Substitutions in a nanobody designed against an IS200-like transposase protein

The starting design was a 120-residue nanobody (VHH) that sat with its three CDR loops against a largely helical face of its target, the Transposase IS200-like domain-containing protein of Candidatus Raymondbacteria bacterium RIFOXYD12_FULL_49_13. All structures and binding effects described here were computed, not measured in a laboratory.

Target sequence: MIHYNIHSFENTKPFLITPLALMCCENLMKCHAEKKIVIHAFCLMPNHLHLCVDGVFEKTKSVVDRWKSFTTHESWKHGWKGKLWQERYLPKEINSEKGESEVMEYVLWNPERAGLVSIWKEWPYWAEPPYGKIGWRKTGEAVSGLAPIETKT

Starting nanobody sequence: QVQLQESGGGLVQAGGSLRLSCAASGSDFVILGAGWYRQAPGKQRELVAHSSLRGSTEYADSVKGRFTISRDNAKNTVYLQMNSLKPEDTAVYYCNAFVIRDDGSTGDYWGQGTQVTVSS

Predicted starting complex, target first:
């Protein structure tokens, strides 16, 4: 499993802009649905993304880099100006099943640990495919049922 | 780099209590899973107790109801409360922690051990 920790440019908080955050999450889930990457989990924080994926490092990095470029371009349609992401990041391999489970727990729990929500599942910008809650709070209320949900067979 | 230091070991009579502490030191890390292992002379190291980041716990059958793992994330410290101690609990006790650093790297760390001796 590969853990990507990708910060916004200068640790700004672009993902407090609901349409921008949702665009990033929806496009990331599209990459998963199209089998360009296999997502184990992600959580989009106000100023960074935690992303856990399966696969070969060079192939997954290529997909992530294209996603960064695409989301930067699309962010301008949502009122963002200039760079969205820091240019450099260093993805990390996790090579044990226990370590993978523990890092995924950390990723998904991040909004609760940061004090943004009382219960991590209420955070609008997370997924553990086929499960997830991908949405936003238009009025500050909890959003439910917006994530792509696939029935396991 | 993360370093783990155990403390609180020693000699205690059967039926007594000890509290082990494991302090993690270093810069810019989060303890994910943490636990206590023990090794008696001539035996393999065995799991005693484990705590996940969110506080889910696991215990060896031989210590259930007697030992309690806890953690203080603000102090980067893991505890083992050992009650109703028995001579068979005599071992070197090792702290283990799996951490994530700010750069997203992970590491699995062990303390050097603390001796617990339970006299009959």
């Amino acid at each position: 499993m590969i853990h990507y920790n990708i910060h916004s440019f200068e640790n700004t908080k672009p993902f407090l802009i609901t349409p921008l955050a949702l665009m990033c999450c929806e496009n990331l889930m599209k990459c998963h649905a199209e089998k360009k990457i296999v997502i184990h989990a992600f959580c989009l924080m106000p100023n960074h993304l935690h992303l856990c994926v399966d696969g070969v490092f060079e192939k997954t990095k290529s997909v992530v880099d294209r996603w960064k470029s695409f989301t930067t371009h699309e962010s301008w349609k949502h009122g963002w100006k200039g760079k969205l992401w820091q240019e450099r990041y260093l993805p990390k391999e996790i090579n044990s099943e226990k370590g993978e489970s523990e890092v995924m727990e950390y990723v998904l729990w991040n909004p609760e640990r940061a004090g943004l929500v009382s219960i991590w599942k209420e955070w609008p910008y997370w997924a553990e495919p086929p499960y997830g809650k991908i949405g936003w709070r238009k009025t500050g209320e909890a959003v439910s049922g917006l994530a792509p949900i696939e029935t396991k067979t | 780099q993360v370093q783990l230091q155990e403390s609180g070991g020693g000699l205690v009579q059967a039926g007594g209590s000890l509290r082990l502490s494991c302090a993690a030191s270093g810069s810019d890390f989060v303890i994910l899973g943490a636990g206590w292992y023990r090794q008696a002379p001539g035996k393999q190291r065995e799991l005693v107790a484990h705590s996940s980041l969110r506080g889910s716990t696991e215990y060896a059958d031989s210590v259930k109801g007697r030992f309690t793992i806890s953690r203080d994330n603000a102090k980067n410290t893991v505890y083992l409360q050992m009650n109703s101690l028995k001579p068979e609990d005599t071992a070197v006790y090792y702290c283990n922690a799996f951490v994530i650093r700010d750069d997203g790297s992970t590491g699995d760390y062990w303390g050097q051990g603390t001796q617990v001796t339970v006299s009959s």

Residues are numbered sequentially along each chain, not by an antibody scheme. The binder's Val30 and Leu32 (CDR1), Leu53 (CDR2) and Ile100 (CDR3) clustered around target Tyr106. Binder Arg54 lay against target Glu105, Trp109 and Trp120, and binder Phe98 covered target Gly99 and Glu102. CDR3 also reached the target's strands, where binder Asp102 made a backbone hydrogen bond to target Asn5 and binder Asp103 formed a salt bridge with target Lys92. Each round made substitutions in the best binder so far, called the baseline, and only improvements were carried forward.

In round 1, Ile100Ala was predicted to be strongly unfavorable for binding the target. The isoleucine had rested on target Tyr106, and the alanine variant could not be placed reliably. A lone methyl group probably left too little nonpolar surface against that ring.

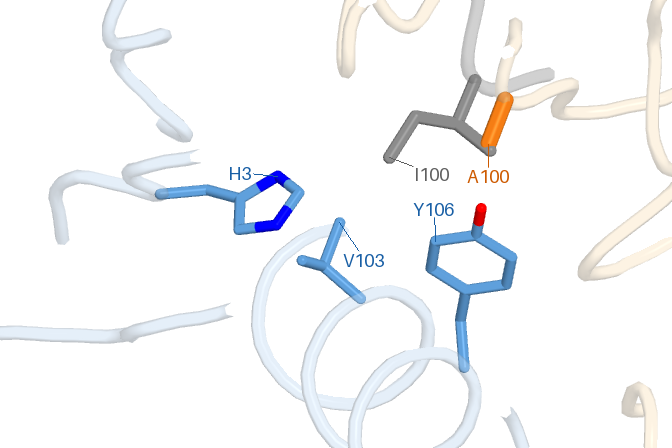
Ile100Ala beside target His3, Val103 and Tyr106, with the old side chain gray, the new one orange and target residues blue. Here and below, any dashes link polar atoms that lie close in one sampled model; the discussion ignores those that don't recur across predictions.

Judged against the baseline, Gly33Ser + Ser56Glu in round 2 conferred essentially no change in predicted binding. In CDR1, the new serine turned a marginal contact with target Glu102 into a hydrogen bond, while CDR2 position 56 stayed off the target. Binder Leu53 gained contact with target Glu105 and binder Leu32 lost target Val103, so small gains and losses may have cancelled.

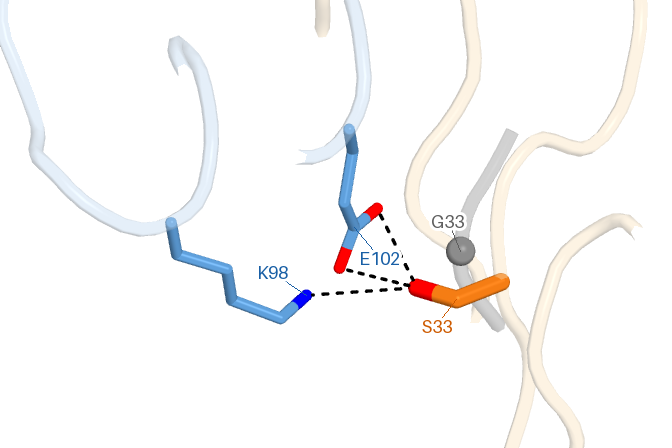
Gly33Ser with target Lys98 and Glu102.

The Ser52Ala + Asp103Ser variant of round 3 was expected to leave the nanobody less able to bind. CDR2 position 52 only grazed target Glu105 before and after. Position 103 gave up its salt bridge to target Lys92, and binder Ser105 switched from packing on that lysine to hydrogen bonding with it. Removing the aspartate was a plausible cause, though this round did not separate the two substitutions.

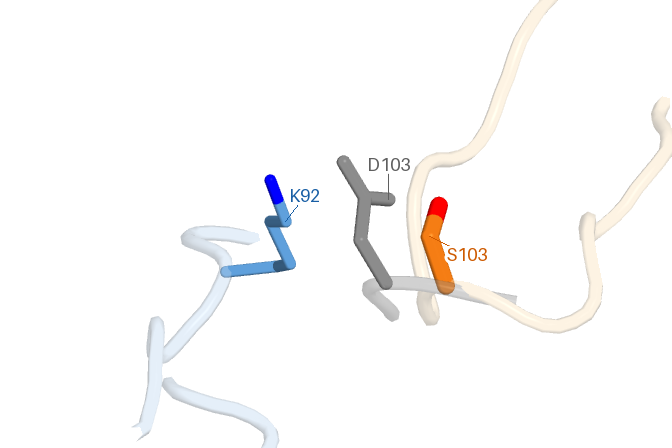
Asp103Ser with target Lys92.

In round 4, Gly33Tyr + Asp103Tyr + Gly104Asn was computed to be highly unfavorable, and no dependable complex emerged. Binder Gly33 had lain close to target Glu102, and binder Gly104 close to target His3 and Lys92. Larger side chains may have crowded these spots, while the tyrosine at 103 removed the charge that had paired with the lysine.

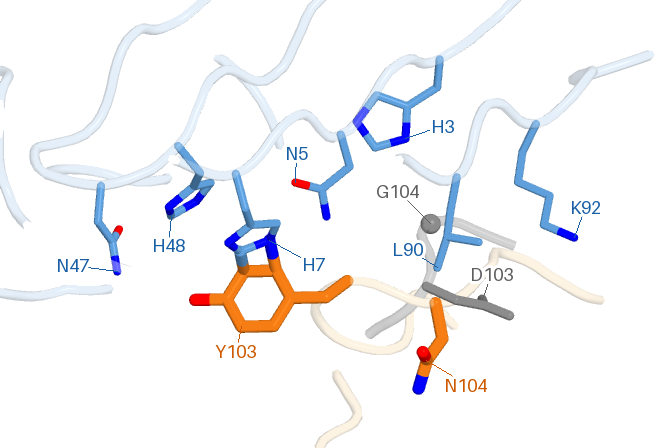
Asp103Tyr + Gly104Asn among target residues including His3, Asn5 and Lys92.

Relative to the baseline, Gly33Ala + Arg54Asp in round 5 conferred greatly diminished predicted binding. The variant had no well-defined position on the target. A short, acidic aspartate would cover target Trp109 and Trp120 less well than arginine and could repel target Glu105, although the alanine near target Glu102 may also have contributed.

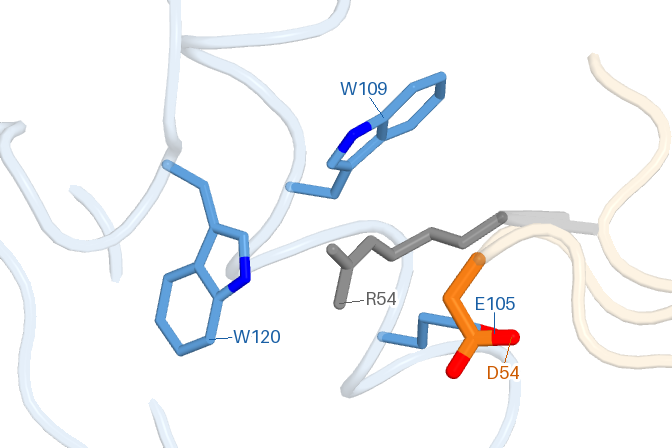
Arg54Asp, with the variant laid onto the earlier design's pose, near target Glu105, Trp109 and Trp120.

The Gly33Ser + Ser52Asp + Leu53Trp variant of round 6 was predicted to be far less able to bind, and its placement was uncertain. Since the serine had been tolerated in round 2, the CDR2 changes were the likelier causes. One put an acid beside target Glu105, and the other put a bulky ring where leucine had fitted against target Tyr106 and Trp109.

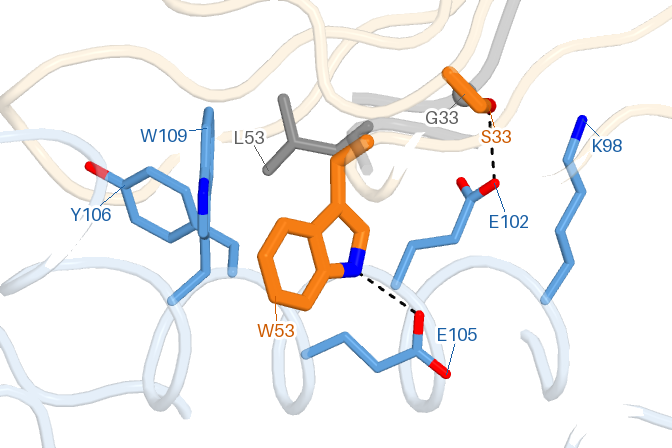
Leu53Trp + Gly33Ser with target Lys98, Glu102, Glu105, Tyr106 and Trp109.

In round 7, Gly104Asp was predicted to be favorable, and it entered the baseline. Where the CDR3 glycine had only brushed the target's strands, aspartate packed against target His3 and Asn5 and hydrogen bonded to the latter. Binder Leu53 also gained a backbone hydrogen bond to target Glu105. These gains apparently outweighed the loss of the salt bridge between binder Asp103 and target Lys92.

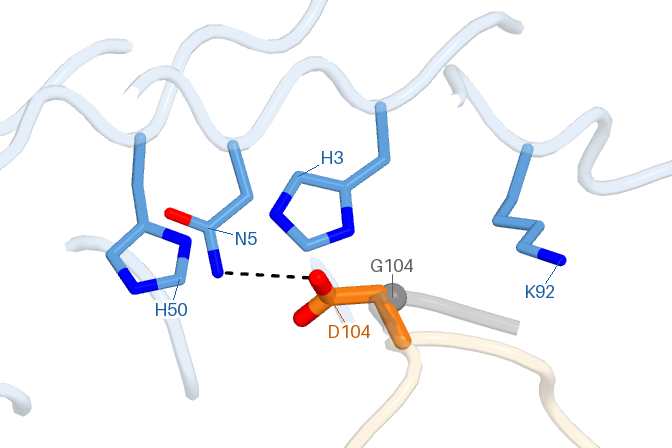
Gly104Asp with target His3, Asn5, His50 and Lys92.

Judged against this new baseline, Leu53Ile in round 8 conferred no real change in computed binding. Isoleucine kept the contact with target Trp109 and packed against target Glu105, but lost the backbone hydrogen bond to that glutamate and the contact with target Tyr106. The trade seemed even, and leucine stayed.

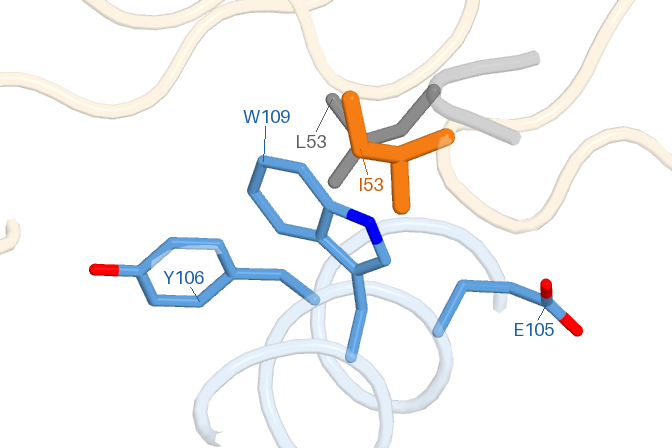
Leu53Ile with target Glu105, Tyr106 and Trp109.

The Gly55Arg + Ser56His variant of round 9 was expected to leave the nanobody about as able to bind as before. Neither CDR2 position held a consistent contact with the target in either design, which probably explained why the larger side chains made so little difference.

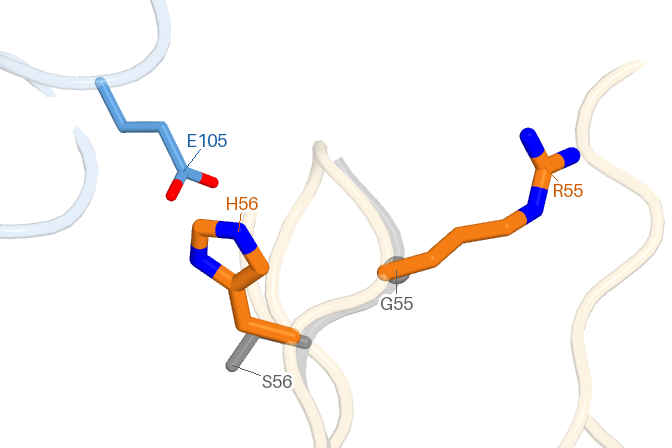
Gly55Arg + Ser56His with target Glu105.

In round 10, Asp103Ser alone was predicted to be strongly unfavorable. By then the aspartate made only a glancing contact with target Lys92, and the serine made no lasting one. The larger change was next door, where binder Asp104 lost its hold on target His3 and Asn5. Binder Asp103 thus seemed to help position the loop for its neighbor.

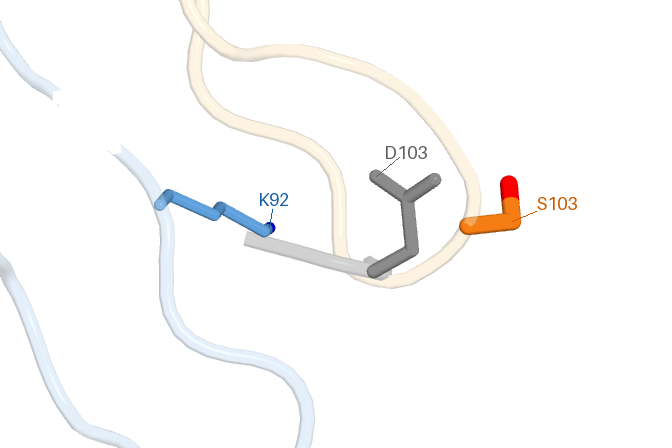
Asp103Ser beside target Lys92.

Compared with the baseline, Leu32Val + Ser52Thr + Gly55Arg in round 11 conferred improved predicted binding, and all three were kept. The smaller valine still met target Glu102 and Tyr106 but no longer Val103. Threonine retained the hydrogen bond that serine had by then formed with target Glu105 and added packing, plausibly through its extra methyl group. The arginine, unpaired in round 9, now formed a salt bridge with target Glu112.

Nearby, binder Val30 reached target Trp109, binder Gly33 gained a backbone hydrogen bond to target Glu102, and binder Leu53 lost its own to target Glu105. Binder Arg54 shifted from target Trp109 to Leu108. No single substitution could be credited with the gain.

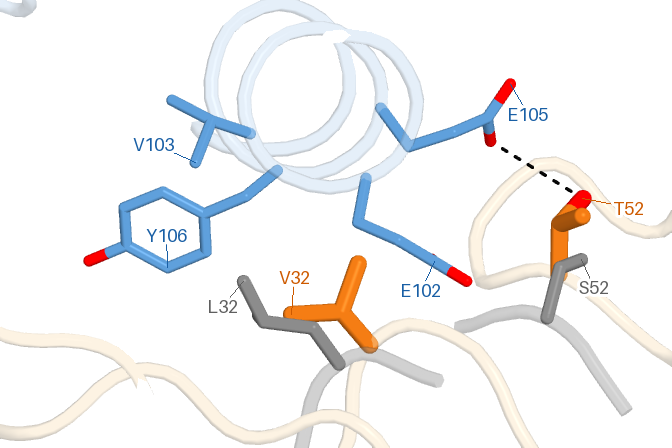
Leu32Val + Ser52Thr with target Glu102, Val103, Glu105 and Tyr106.

The Val30Ile + Arg55Asn + Phe98His variant of round 12 was modelled as far less able to bind. Position 30 left target Tyr106 and Trp109 for Arg113, and asparagine lost the salt bridge to target Glu112. Histidine added a hydrogen bond to target Glu102, but binder Gly33 lost one there, and binder Arg54 lost its packing on target Leu108 and a salt bridge to target Glu128. The damage appeared to be spread across the loops.

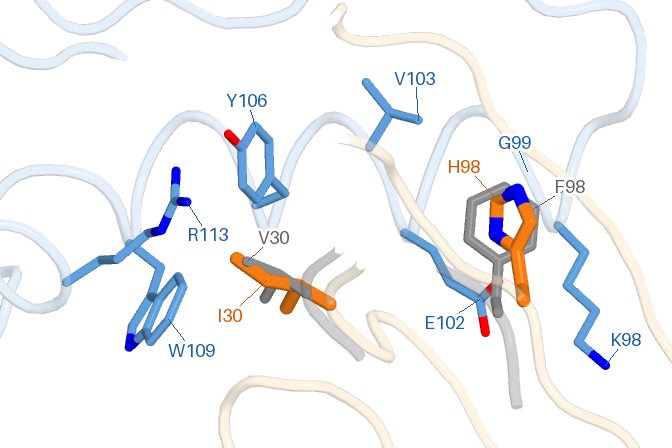
Val30Ile + Phe98His with target residues including Glu102, Tyr106, Trp109 and Arg113.

In round 13, Leu53Ile + Ile100Val was computed to be favorable, and both joined the baseline. As in round 8, position 53 exchanged packing on target Tyr106 for Glu105 while keeping Trp109. Valine at 100 still reached target Tyr106. Binder Val32, Arg54 and Phe98 gained packing on target Glu105, Trp109 and Val103 respectively, though a few contacts went, including that of binder Val30 with target Tyr106. Leu53Ile had been neutral alone, so the benefit may have come from the valine, the pairing or the altered baseline.

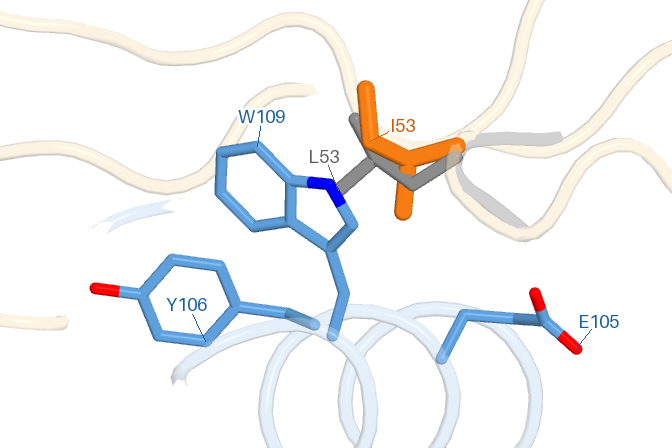
Leu53Ile beside target Glu105, Tyr106 and Trp109.

Judged against the baseline, Thr52Lys + Arg54Phe in round 14 conferred sharply diminished predicted binding. Lysine lost the threonine's hydrogen bond and packing with target Glu105, despite its complementary charge. Phenylalanine touched the same residues that arginine had packed against but could not form its salt bridges to target Glu105 and Glu128, and binder Arg55 parted from target Glu112. Packing alone seemed insufficient on this acidic patch.

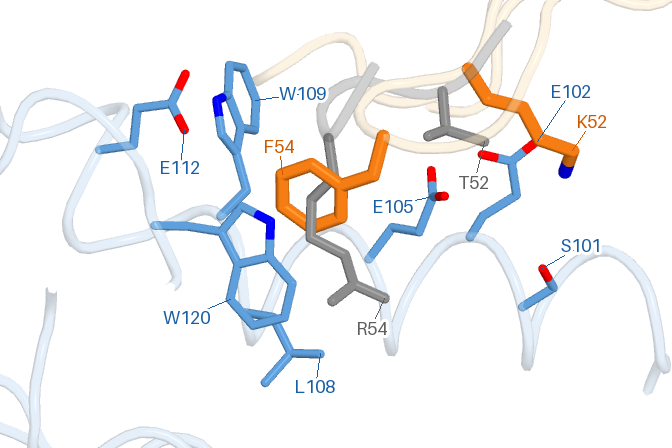
Thr52Lys + Arg54Phe with target residues including Glu105, Leu108, Trp109, Glu112 and Trp120.

The Arg55Gln + Phe98Asp + Val100Ala variant of round 15 was expected to be much less able to bind, and it could not be positioned with confidence. Glutamine removed the charge that had paired with target Glu112, aspartate put an acid where a ring had covered target Glu102, and alanine offered target Tyr106 little, as in round 1. Any of these could have contributed.

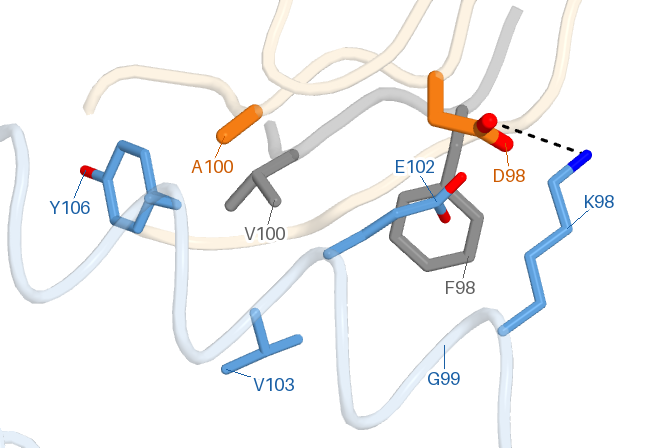
Phe98Asp + Val100Ala with target Lys98, Gly99, Glu102, Val103 and Tyr106.

In round 16, Val30Gln + Phe98Lys was predicted to be highly unfavorable. Glutamine kept target Trp109 and added Tyr106, but the new lysine lost the ring's contacts with target Gly99 and Val103 and sat close to the target's own Lys98. Binder His50 and Asn96 lost hydrogen bonds to target Glu102 and Lys98 respectively, and binder Asp102 lost a salt bridge to target Arg113. Repulsion between the lysines was a likely factor, although it was not tested alone.

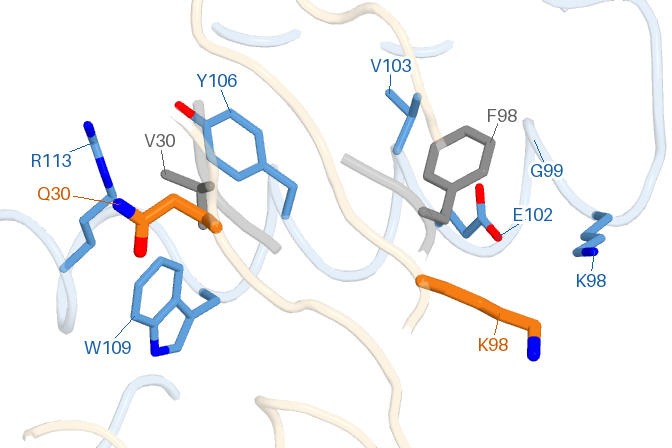
Val30Gln + Phe98Lys with target residues including Lys98, Glu102, Tyr106 and Trp109.

Against the baseline, Val100Ile in round 17 conferred no appreciable change in predicted binding, so valine stayed. Isoleucine kept target Tyr106 and reached target Val103, while binder Phe98 lost its own contact with that valine. The packing seemed merely to pass from one side chain to the other.

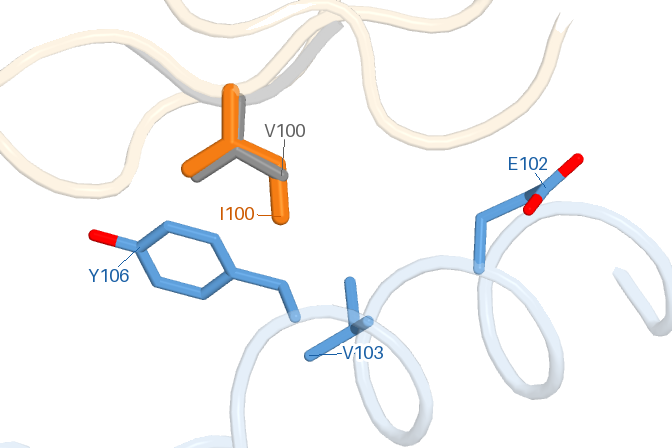
Val100Ile with target Glu102, Val103 and Tyr106.

The best design overall was that of round 13, carrying Leu32Val + Ser52Thr + Leu53Ile + Gly55Arg + Ile100Val + Gly104Asp. It was predicted to bind far better than the starting design, and its interface was modelled with confidence.

Final nanobody sequence: QVQLQESGGGLVQAGGSLRLSCAASGSDFVIVGAGWYRQAPGKQRELVAHSTIRRSTEYADSVKGRFTISRDNAKNTVYLQMNSLKPEDTAVYYCNAFVVRDDDSTGDYWGQGTQVTVSS

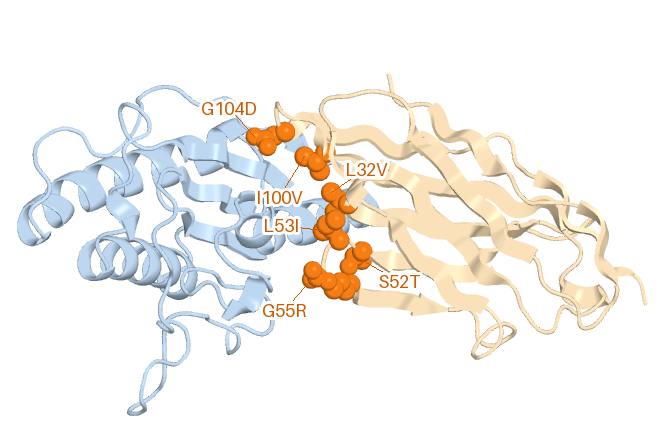
The whole final complex, with the target pale blue, the binder pale orange and side chains that differ from the start as orange spheres.

Taken together, the predictions favored a binder that met the helix bearing target Tyr106 and Trp109 with nonpolar side chains: valine at binder positions 30 and 32, isoleucine or leucine at 53, phenylalanine at 98, and valine or isoleucine at 100. Around that core they favored partners for the target's acids, with binder His50 and Thr52 hydrogen bonding to target Glu102 and Glu105, binder Arg54 pairing with target Glu105 and Glu128, and binder Arg55 with target Glu112. CDR3 was best left acidic, with Asp104 on target His3 and Asn5 and binder Asp103 apparently supporting it, while binder Asp102 and Asp108 paired with target Arg113 and Lys98.

The substitutions the predictions most clearly disfavored were alanine at binder position 100 and serine at 103, each very costly alone. On the weaker evidence of combined substitutions, they also argued against charged residues at 52 or 98, bulky rings at 33 or 53, and giving up either CDR2 arginine.